Nanobody variants against an archaeal pyridoxamine 5'-phosphate oxidase N-terminal domain-containing protein

The target is an archaeal pyridoxamine 5'-phosphate oxidase N-terminal domain-containing protein.

Target sequence: MVKFTPKEIKFLKANEGCRVATSADDNPHISPVTYYFEDGYFYFATDYDTKKYFNLKKNKNIAISVDIYNPGKHKGVVVQGVSTFIEKGSEFKRLYDIFYKNFAWVRAMAWKEGEAPFVKITPKKKASWGIG

Starting nanobody: QVQLVESGGALVQPGGSLRLSCAASGRTISTYVVRWYRQAPGKEREWVAYISGRGRRILYEDSVKGRFTISRDDARNTVYLQMNSLKPEDTAVYYCAAQEGVSPYAPLYWGQGTQVTVSS

In silico complex, binder last:
Amino acid sequence: MVKFTPKEIKFLKANEGCRVATSADDNPHISPVTYYFEDGYFYFATDYDTKKYFNLKKNKNIAISVDIYNPGKHKGVVVQGVSTFIEKGSEFKRLYDIFYKNFAWVRAMAWKEGEAPFVKITPKKKASWGIG
Amino acid sequence: QVQLVESGGALVQPGGSLRLSCAASGRTISTYVVRWYRQAPGKEREWVAYISGRGRRILYEDSVKGRFTISRDDARNTVYLQMNSLKPEDTAVYYCAAQEGVSPYAPLYWGQGTQVTVSS
């Protein structure tokens, strides 16, 4: 498993937004998501009727970028990895509770199991800039 | 911008039926997920039913399964909730909500609600 430095972990836990890249049939797609970082894994929610979902069903390869653009200084962490879906059961409920606790937009929607899967990203490669 | 207007709420006797409509304007919502919620006086808003964009997935809260049917007519930009075998416990204000996905980056739109009352 890819290991993140303490400074990278601090950065990833202090942020909640990223850009997610997926692809199928040589067609790339990028979109913003809210992520949760835990124990070297990234998690985000998506919908069953989205380009991200379609792409990841055909191609589990995924990339993310977490960055802050700051005039005169830029920092970020990028990751390439593989995805798995978490659609139901105890792991879904655990992740839902985490997202519910941490994100107001989740609280507003009151999901049910089966509406939207979580995606777990298992990192294979990483790089960072401006973090130390 | 999307505006949602619910209609069809009424007073009905137990065992009766109602069809609620959630009409959208401003933008086509054929790719949006749409949910029905309800809120009884003094209680928290509860999720009732869900339909995915283009209608490919449908889910119901356990207490309404077999009695309620959610559907969409994308040509009319409208989502429906057919409520059969109504019970006093179904009394609530019913809200529809629409979103182009599960994301803080997709605006969440709410209707104003329609009152359903089930009583003798």
């Amino acid at each position: 498993m890819v290991k993140f430095t303490p400074k990278e972990i601090k950065f990833l836990k202090a942020n909640e937004g990223c850009r997610v890249a997926t692809s199928a049939d040589d067609n790339p797609h990028i979109s913003p998501v809210t992520y949760y970082f835990e124990d070297g894994y990234f998690y985000f929610a998506t919908d069953y009727d989205t380009k991200k979902y379609f792409n990841l069903k055909k191609n589990k390869n995924i990339a993310i970028s977490v960055d802050i653009y700051n005039p005169g200084k830029h920092k970020g962490v990028v990751v390439q990895g593989v995805s798995t879906f978490i659609e139901k059961g105890s792991e879904f409920k655990r992740l839902y509770d985490i997202f519910y606790k941490n994100f107001a937009w989740v609280r507003a929607m009151a999901w049910k199991e089966g509406e939207a899967p979580f995606v777990k990203i298992t990192p294979k490669k990483k790089a960072s800039w401006g973090i130390g | 911008q999307v505006q949602l207007v619910e209609s069809g709420g009424a007073l009905v006797q137990p065992g009766g039926s109602l069809r609620l409509s959630c009409a959208a304007s401003g933008r086509t919502i054929s790719t949006y997920v749409v949910r029905w919620y309800r809120q009884a006086p003094g209680k928290e808003r509860e999720w009732v039913a869900y339909i995915s964009g283009r209608g490919r997935r449908i889910l119901y809260e356990d207490s309404v399964k077999g009695r309620f049917t959610i559907s969409r007519d994308d040509a009319r930009n409208t989502v429906y909730l057919q409520m059969n075998s109504l019970k006093p416990e179904d009394t609530a204000v019913y809200y529809c909500a629409a979103q182009e996905g599960v994301s803080p980056y997709a605006p969440l739109y709410w209707g104003q609600g329609t009152q359903v009352t089930v009583s003798s």

All structures and binding effects here are computed, not measured, and may be mistaken.

1. Where R57N and S103G are made in the starting nanobody, our baseline, predicted affinity slips. In CDR2, R57 lies against target Y48 and hydrogen-bonds to the backbone of target G114, while S103 in CDR3 only grazes target W105. The shorter asparagine may not span both arginine contacts, but the mutant cannot be placed reliably, and the glycine could also matter.

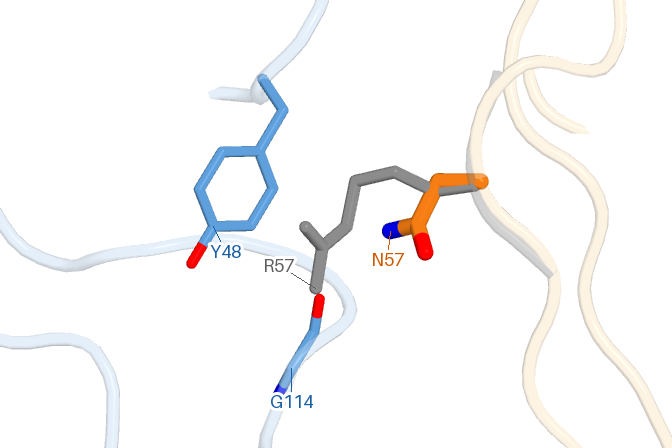
R57N overlaid on the baseline pose near target Y48 and G114, with the old side chain gray, the new one orange and target residues blue. Throughout, dashed lines are the polar contacts of just the one model drawn; some don't hold up in repeat predictions, and the text doesn't count them.

2. The Y50H/L59Y/Q99F mutant, modelled with the target, is seemingly a weaker binder. In the baseline, CDR2 residues Y50 and L59 both rest on target E115, with Y50 also hydrogen-bonding to its backbone, and Q99 in CDR3 meets target M109. The new rings may fit these surfaces poorly, though no dependable pose shows how.

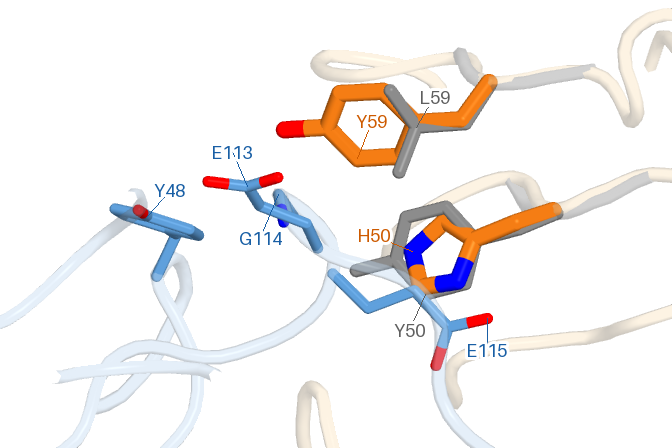
L59Y and Y50H superimposed on the baseline pose, beside target Y48 and E113 to E115.

3. Engineered into the baseline alone, Y50R loosens predicted binding. A positive charge beside target E115 sounds attractive, yet the model finds no convincing placement for this mutant. Presumably the flat tyrosine ring fits against that loop in a way a flexible arginine cannot.

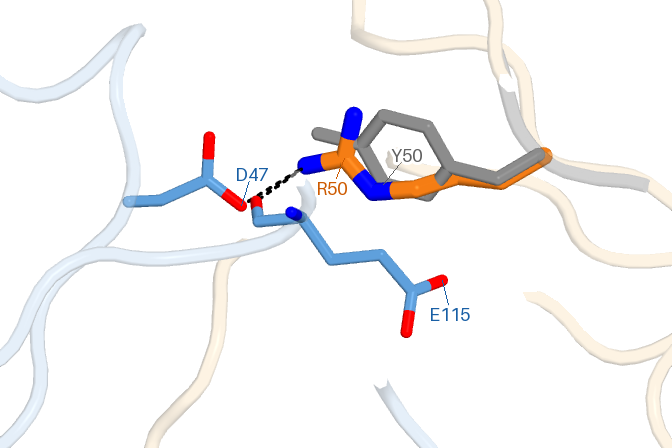
Y50R with target D47 and E115.

4. After Y50N, R57L and Y105A, computed binding deteriorates. These replace two CDR2 side chains that contact target Y48, G114 and E115, plus the CDR3 ring that covers target P32 and V33. Lost packing is a plausible cause, but the pose is uncertain and the three effects cannot be separated.

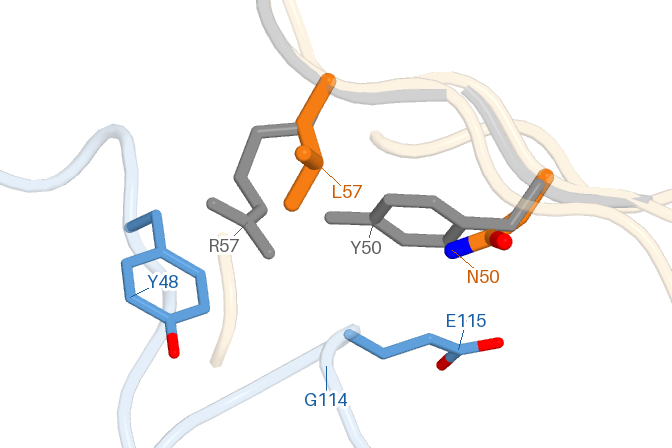
R57L and Y50N laid over the baseline pose, with target Y48, G114 and E115.

5. Next is Q99A, and predicted affinity improves. The CDR3 glutamine presses against target M109, whereas alanine hardly reaches it. Less contact can apparently help, perhaps because a polar amide is an awkward neighbour for a greasy methionine. Q99A joins the baseline.

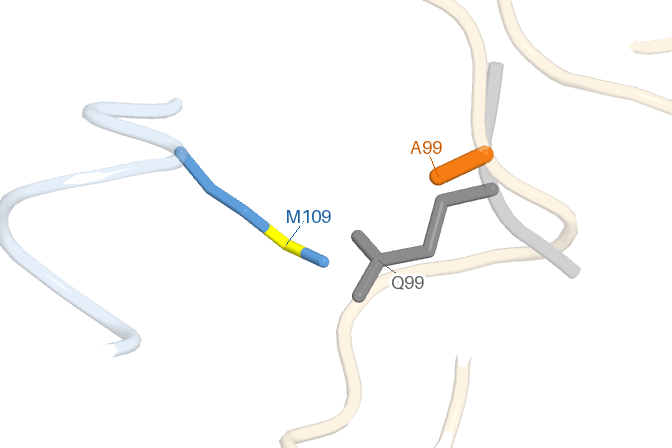
Q99A beside target M109.

6. P104Y likely leaves binding neither tighter nor looser in the model. This CDR3 position trades contact with target W105 for target P32. Elsewhere, binder S52 and R56 gain contacts with target D49, and binder V102 picks up target A45 while losing W105. The gains and losses seem to cancel, and proline stays.

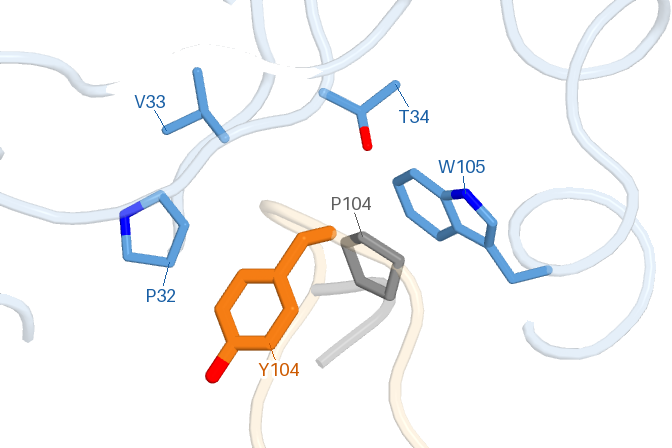
P104Y among target P32, V33, T34 and W105.

7. With S52I, predicted affinity falls sharply. The CDR2 serine only brushes target D49, and the isoleucine mutant has no trustworthy pose. A branched hydrocarbon may be too bulky or too nonpolar beside that carboxylate, so a light contact need not mean spare room.

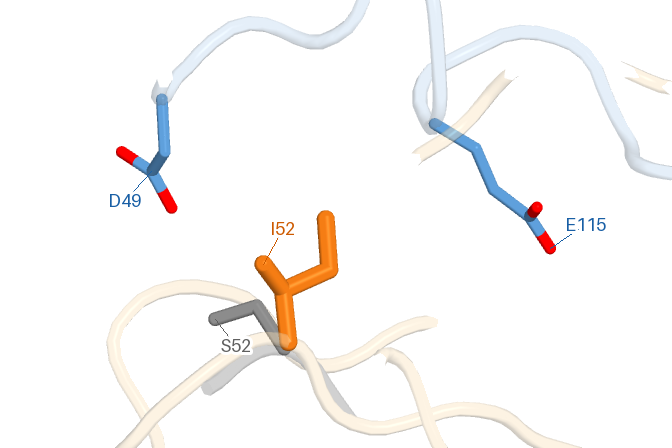
S52I overlaid on the baseline pose near target D49 and E115.

8. Modelled in complex, the Y50R/R57L mutant looks like a much weaker binder. It gives up the tyrosine resting on target E115 and the arginine linking target Y48 and G114, and its own placement is unresolved. Leucine's side chain cannot donate the hydrogen bond to G114, which may compound the cost of Y50R.

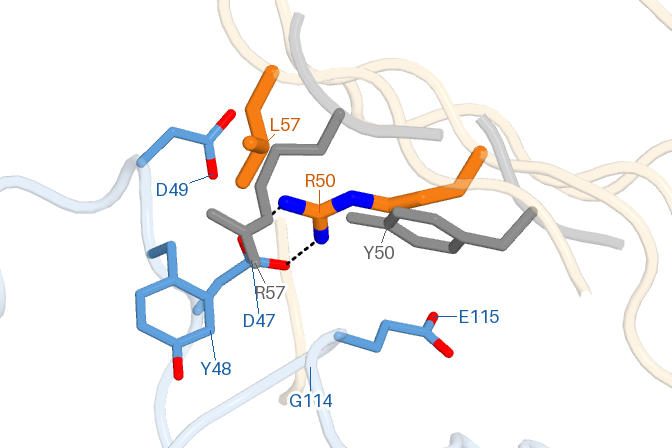
Y50R and R57L with target D47 to D49, G114 and E115.

9. Built into the baseline, V33N and G101S tighten predicted binding. Binder V33 in CDR1 has no consistent partner, but asparagine hydrogen-bonds to target D47. Position 101 in CDR3 only skims target D47 and M109 either way. Binder R35 and V102 also gain packing against target M109, and binder R45 bonds to the backbone of target A108. The amide pairing with an aspartate is an appealing explanation, though neither mutation is tested alone. Both carry forward.

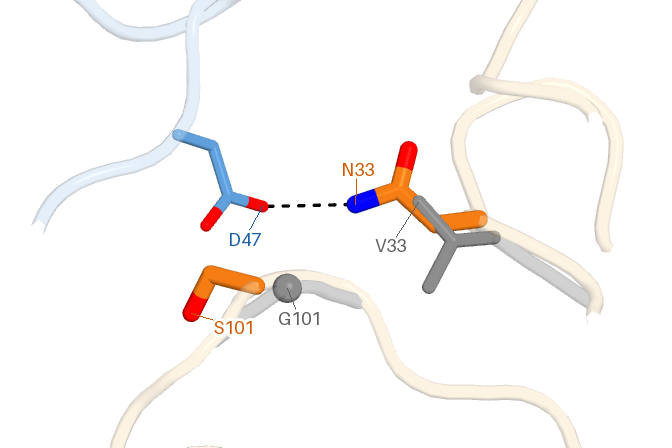
G101S and V33N around target D47.

10. Modelled binding deteriorates badly after R35N and L59N. R35 in CDR1 forms a salt bridge with target E115 and leans on target M109, while binder L59 covers target G114 and E115. No reliable complex emerges, but asparagines would be expected to supply neither the charge nor the nonpolar surface.

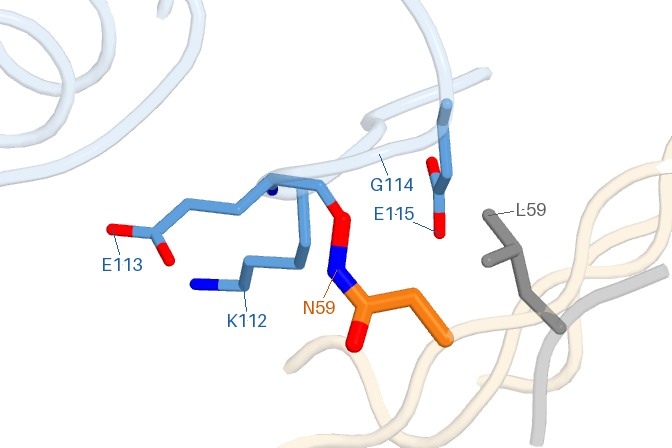
L59N beside target K112 to E115.

11. For R57T, L59R and L108K, predicted affinity is far worse. Binder R57 and L59 hold the target loop around G114, and L108 in CDR3 sits against target A108 and M109. Turning two packing leucines into charged residues may be costly, as may shortening R57, although the mutant's own contacts cannot be established.

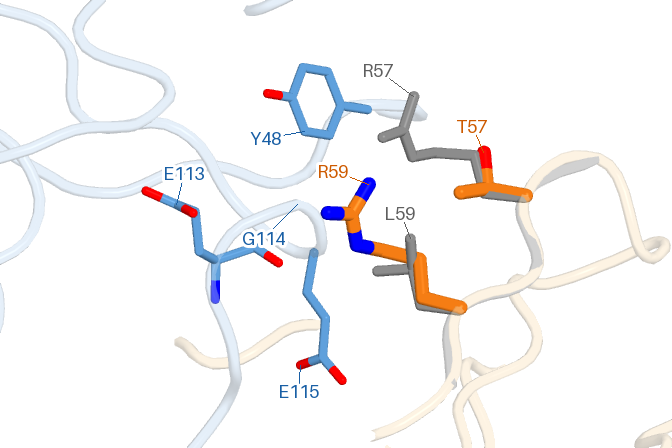
L59R and R57T superimposed on the baseline pose, with target Y48 and E113 to E115.

12. Together, A99R, V102I and P104Y are predicted to make a much looser binder. Unlike alanine, binder R99 presses on target M109 and bonds to the backbone of target W105. Binder I102 keeps its backbone bond to target D47 and gains T46, but stops packing against D47, W105 and M109. Binder Y104 shifts to target P32 and V33, and framework Y37 and R45 lose their hydrogen bonds to the target helix. Three enlarged side chains may reseat CDR3 at the expense of existing contacts.

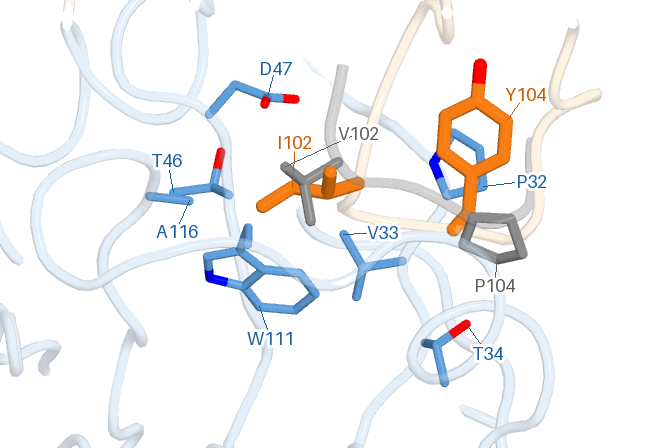
V102I and P104Y with target P32 to T34, T46, D47, W111 and A116.

13. Where R35A and S103M are made, computed affinity drops steeply. Alanine cannot form binder R35's salt bridge to target E115, and methionine adds bulk where binder S103 just reaches target W105 and M109. Either could be responsible, and the pose is too uncertain to say.

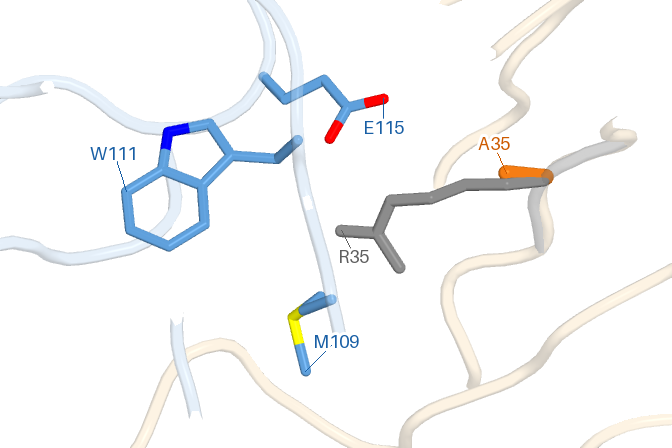
R35A laid over the baseline pose near target M109, W111 and E115.

14. The S103K mutant appears to bind far more weakly in the model. Lysine, like serine, makes only glancing contact with target W105 and M109. The losses lie elsewhere: binder R35 and W47 stop packing against target M109 and E115 respectively, and binder R45 loses its bond to target A108. The long, charged side chain may disturb how the whole nanobody sits.

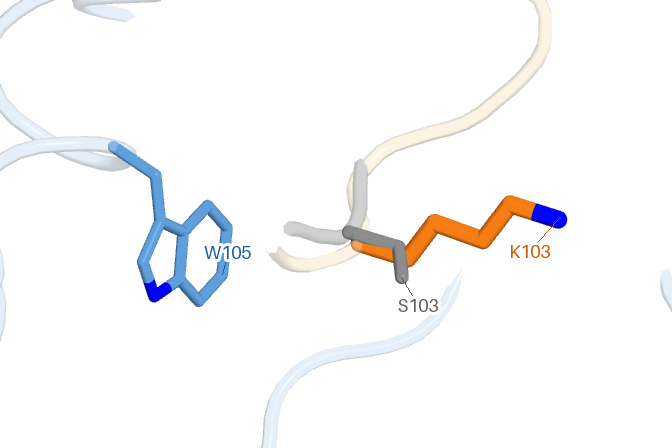
S103K beside target W105.

15. Introduced alone, P104L greatly loosens predicted binding. Proline nestles against target T34 and W105, while leucine scarcely meets either. Size alone does not explain this, since tyrosine is tolerated on an earlier baseline. The difference may be that tyrosine finds replacement packing and leucine does not.

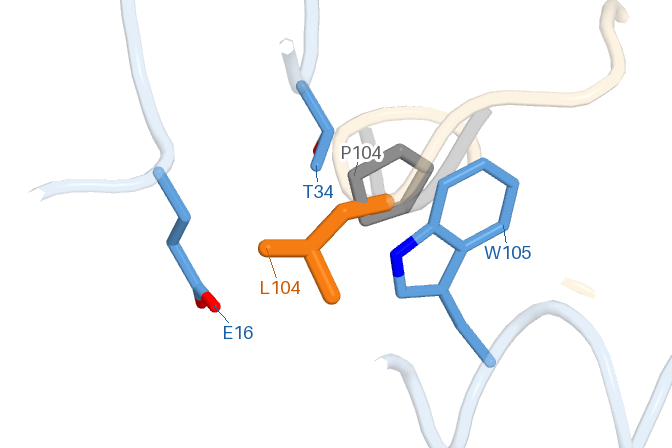
P104L with target E16, T34 and W105.

16. After R54D, S103T and P104L, computed binding is much poorer. R54 in CDR2 has no stable contact, but aspartate there brings a negative charge close to target D49. Binder T103 and L104 touch the target only lightly, and binder Y105 exchanges packing on target V33 for a hydrogen bond to target R19. Charge repulsion may contribute, though P104L is damaging by itself.

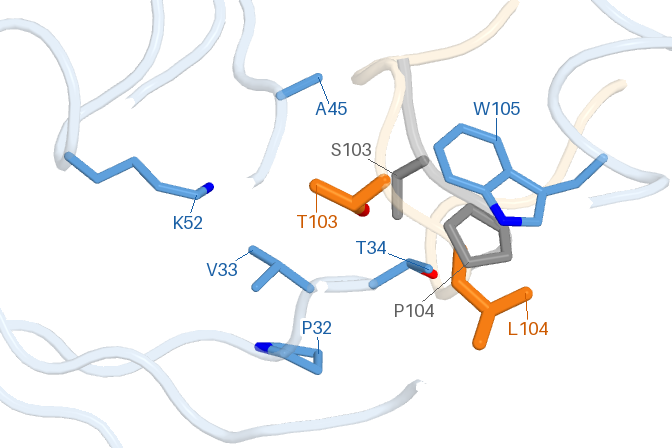
S103T and P104L among target P32 to T34, A45, K52 and W105.

17. For N33Y, R57V and V102F, expected affinity worsens greatly. The baseline has binder N33 bonded to target D47, binder R57 bonded to target G114, and binder V102 tucked among target D47, W105, M109, W111 and A116. Phenylalanine may overfill that space while both hydrogen bonds are put at risk, but there is no credible pose to check.

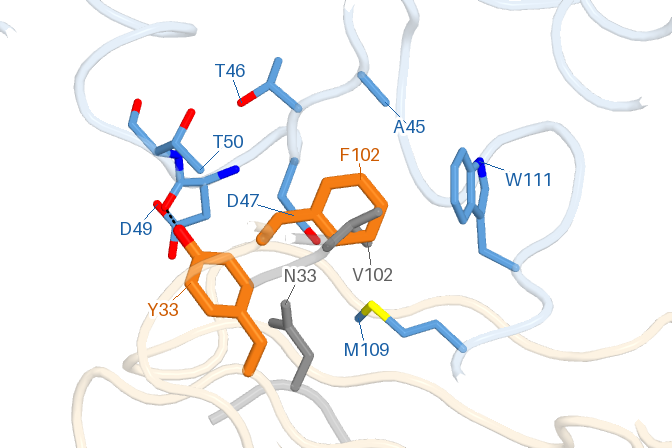
V102F and N33Y with target residues including D47, M109 and W111.

18. G55T, S101A and P104A likely make a tighter binder, according to the model. In CDR2, threonine rests against target D49 where glycine has no lasting contact, and binder R54 now packs there too. Binder A101 remains at the fringe of target D47 and M109, while binder A104 keeps target W105 but lets go of T34. The bond from binder R45 to target A108 is lost. Better coverage of D49 may explain the gain, though no mutation is isolated. All three are kept.

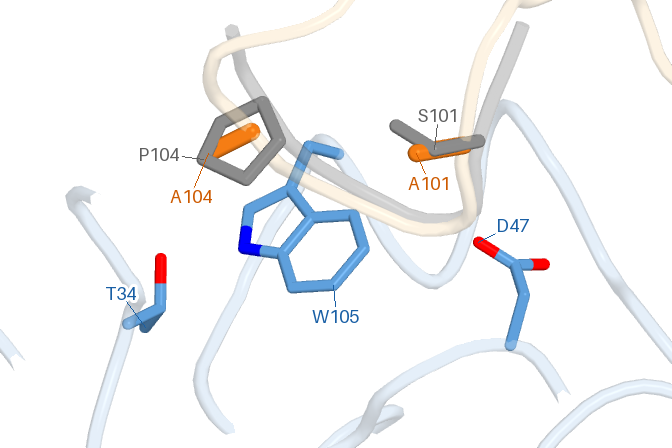
P104A and S101A with target T34, D47 and W105.

The best design of the series carries V33N, G55T, Q99A, G101A and P104A. It is predicted to bind far better than the start, with moderate confidence in the modelled interface.

Final nanobody: QVQLVESGGALVQPGGSLRLSCAASGRTISTYNVRWYRQAPGKEREWVAYISGRTRRILYEDSVKGRFTISRDDARNTVYLQMNSLKPEDTAVYYCAAAEAVSAYAPLYWGQGTQVTVSS

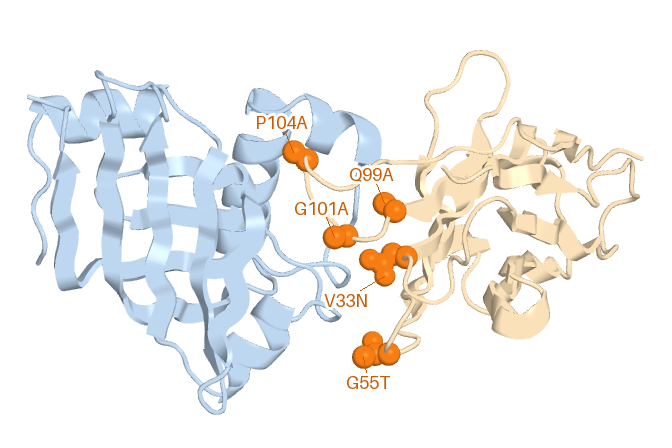
The whole final complex, with the target pale blue, the binder pale orange and side chains that differ from the start as orange spheres.

So what does this target want? Around its G114 and E115, the predictions favor binder R35 for a salt bridge, Y50 and L59 for packing, and R57 to bond the backbone while reaching target Y48. Only position 50 is tested singly among these. Framework W47 adds a hydrogen bond to target E115, and framework Y37 bonds to the backbone of target M109. Along the target's acidic D47 to D49 loop, the favored binder residues are compact and polar: N33, S52 and T55.

The target's nonpolar patch of W105, M109 and W111 is best served in these models by valine at binder position 102 and leucine at 108, with binder Y105 covering target P32 and V33 nearby. Small residues are favored around them: alanine at binder positions 99 and 101, serine at 103, and alanine or proline at 104.

The predictions argue against Y50R, S52I, S103K and P104L, each unfavorable alone. More tentatively, they also discourage removing the binder's arginines at 35 and 57, enlarging its V102, or placing an acid beside target D49.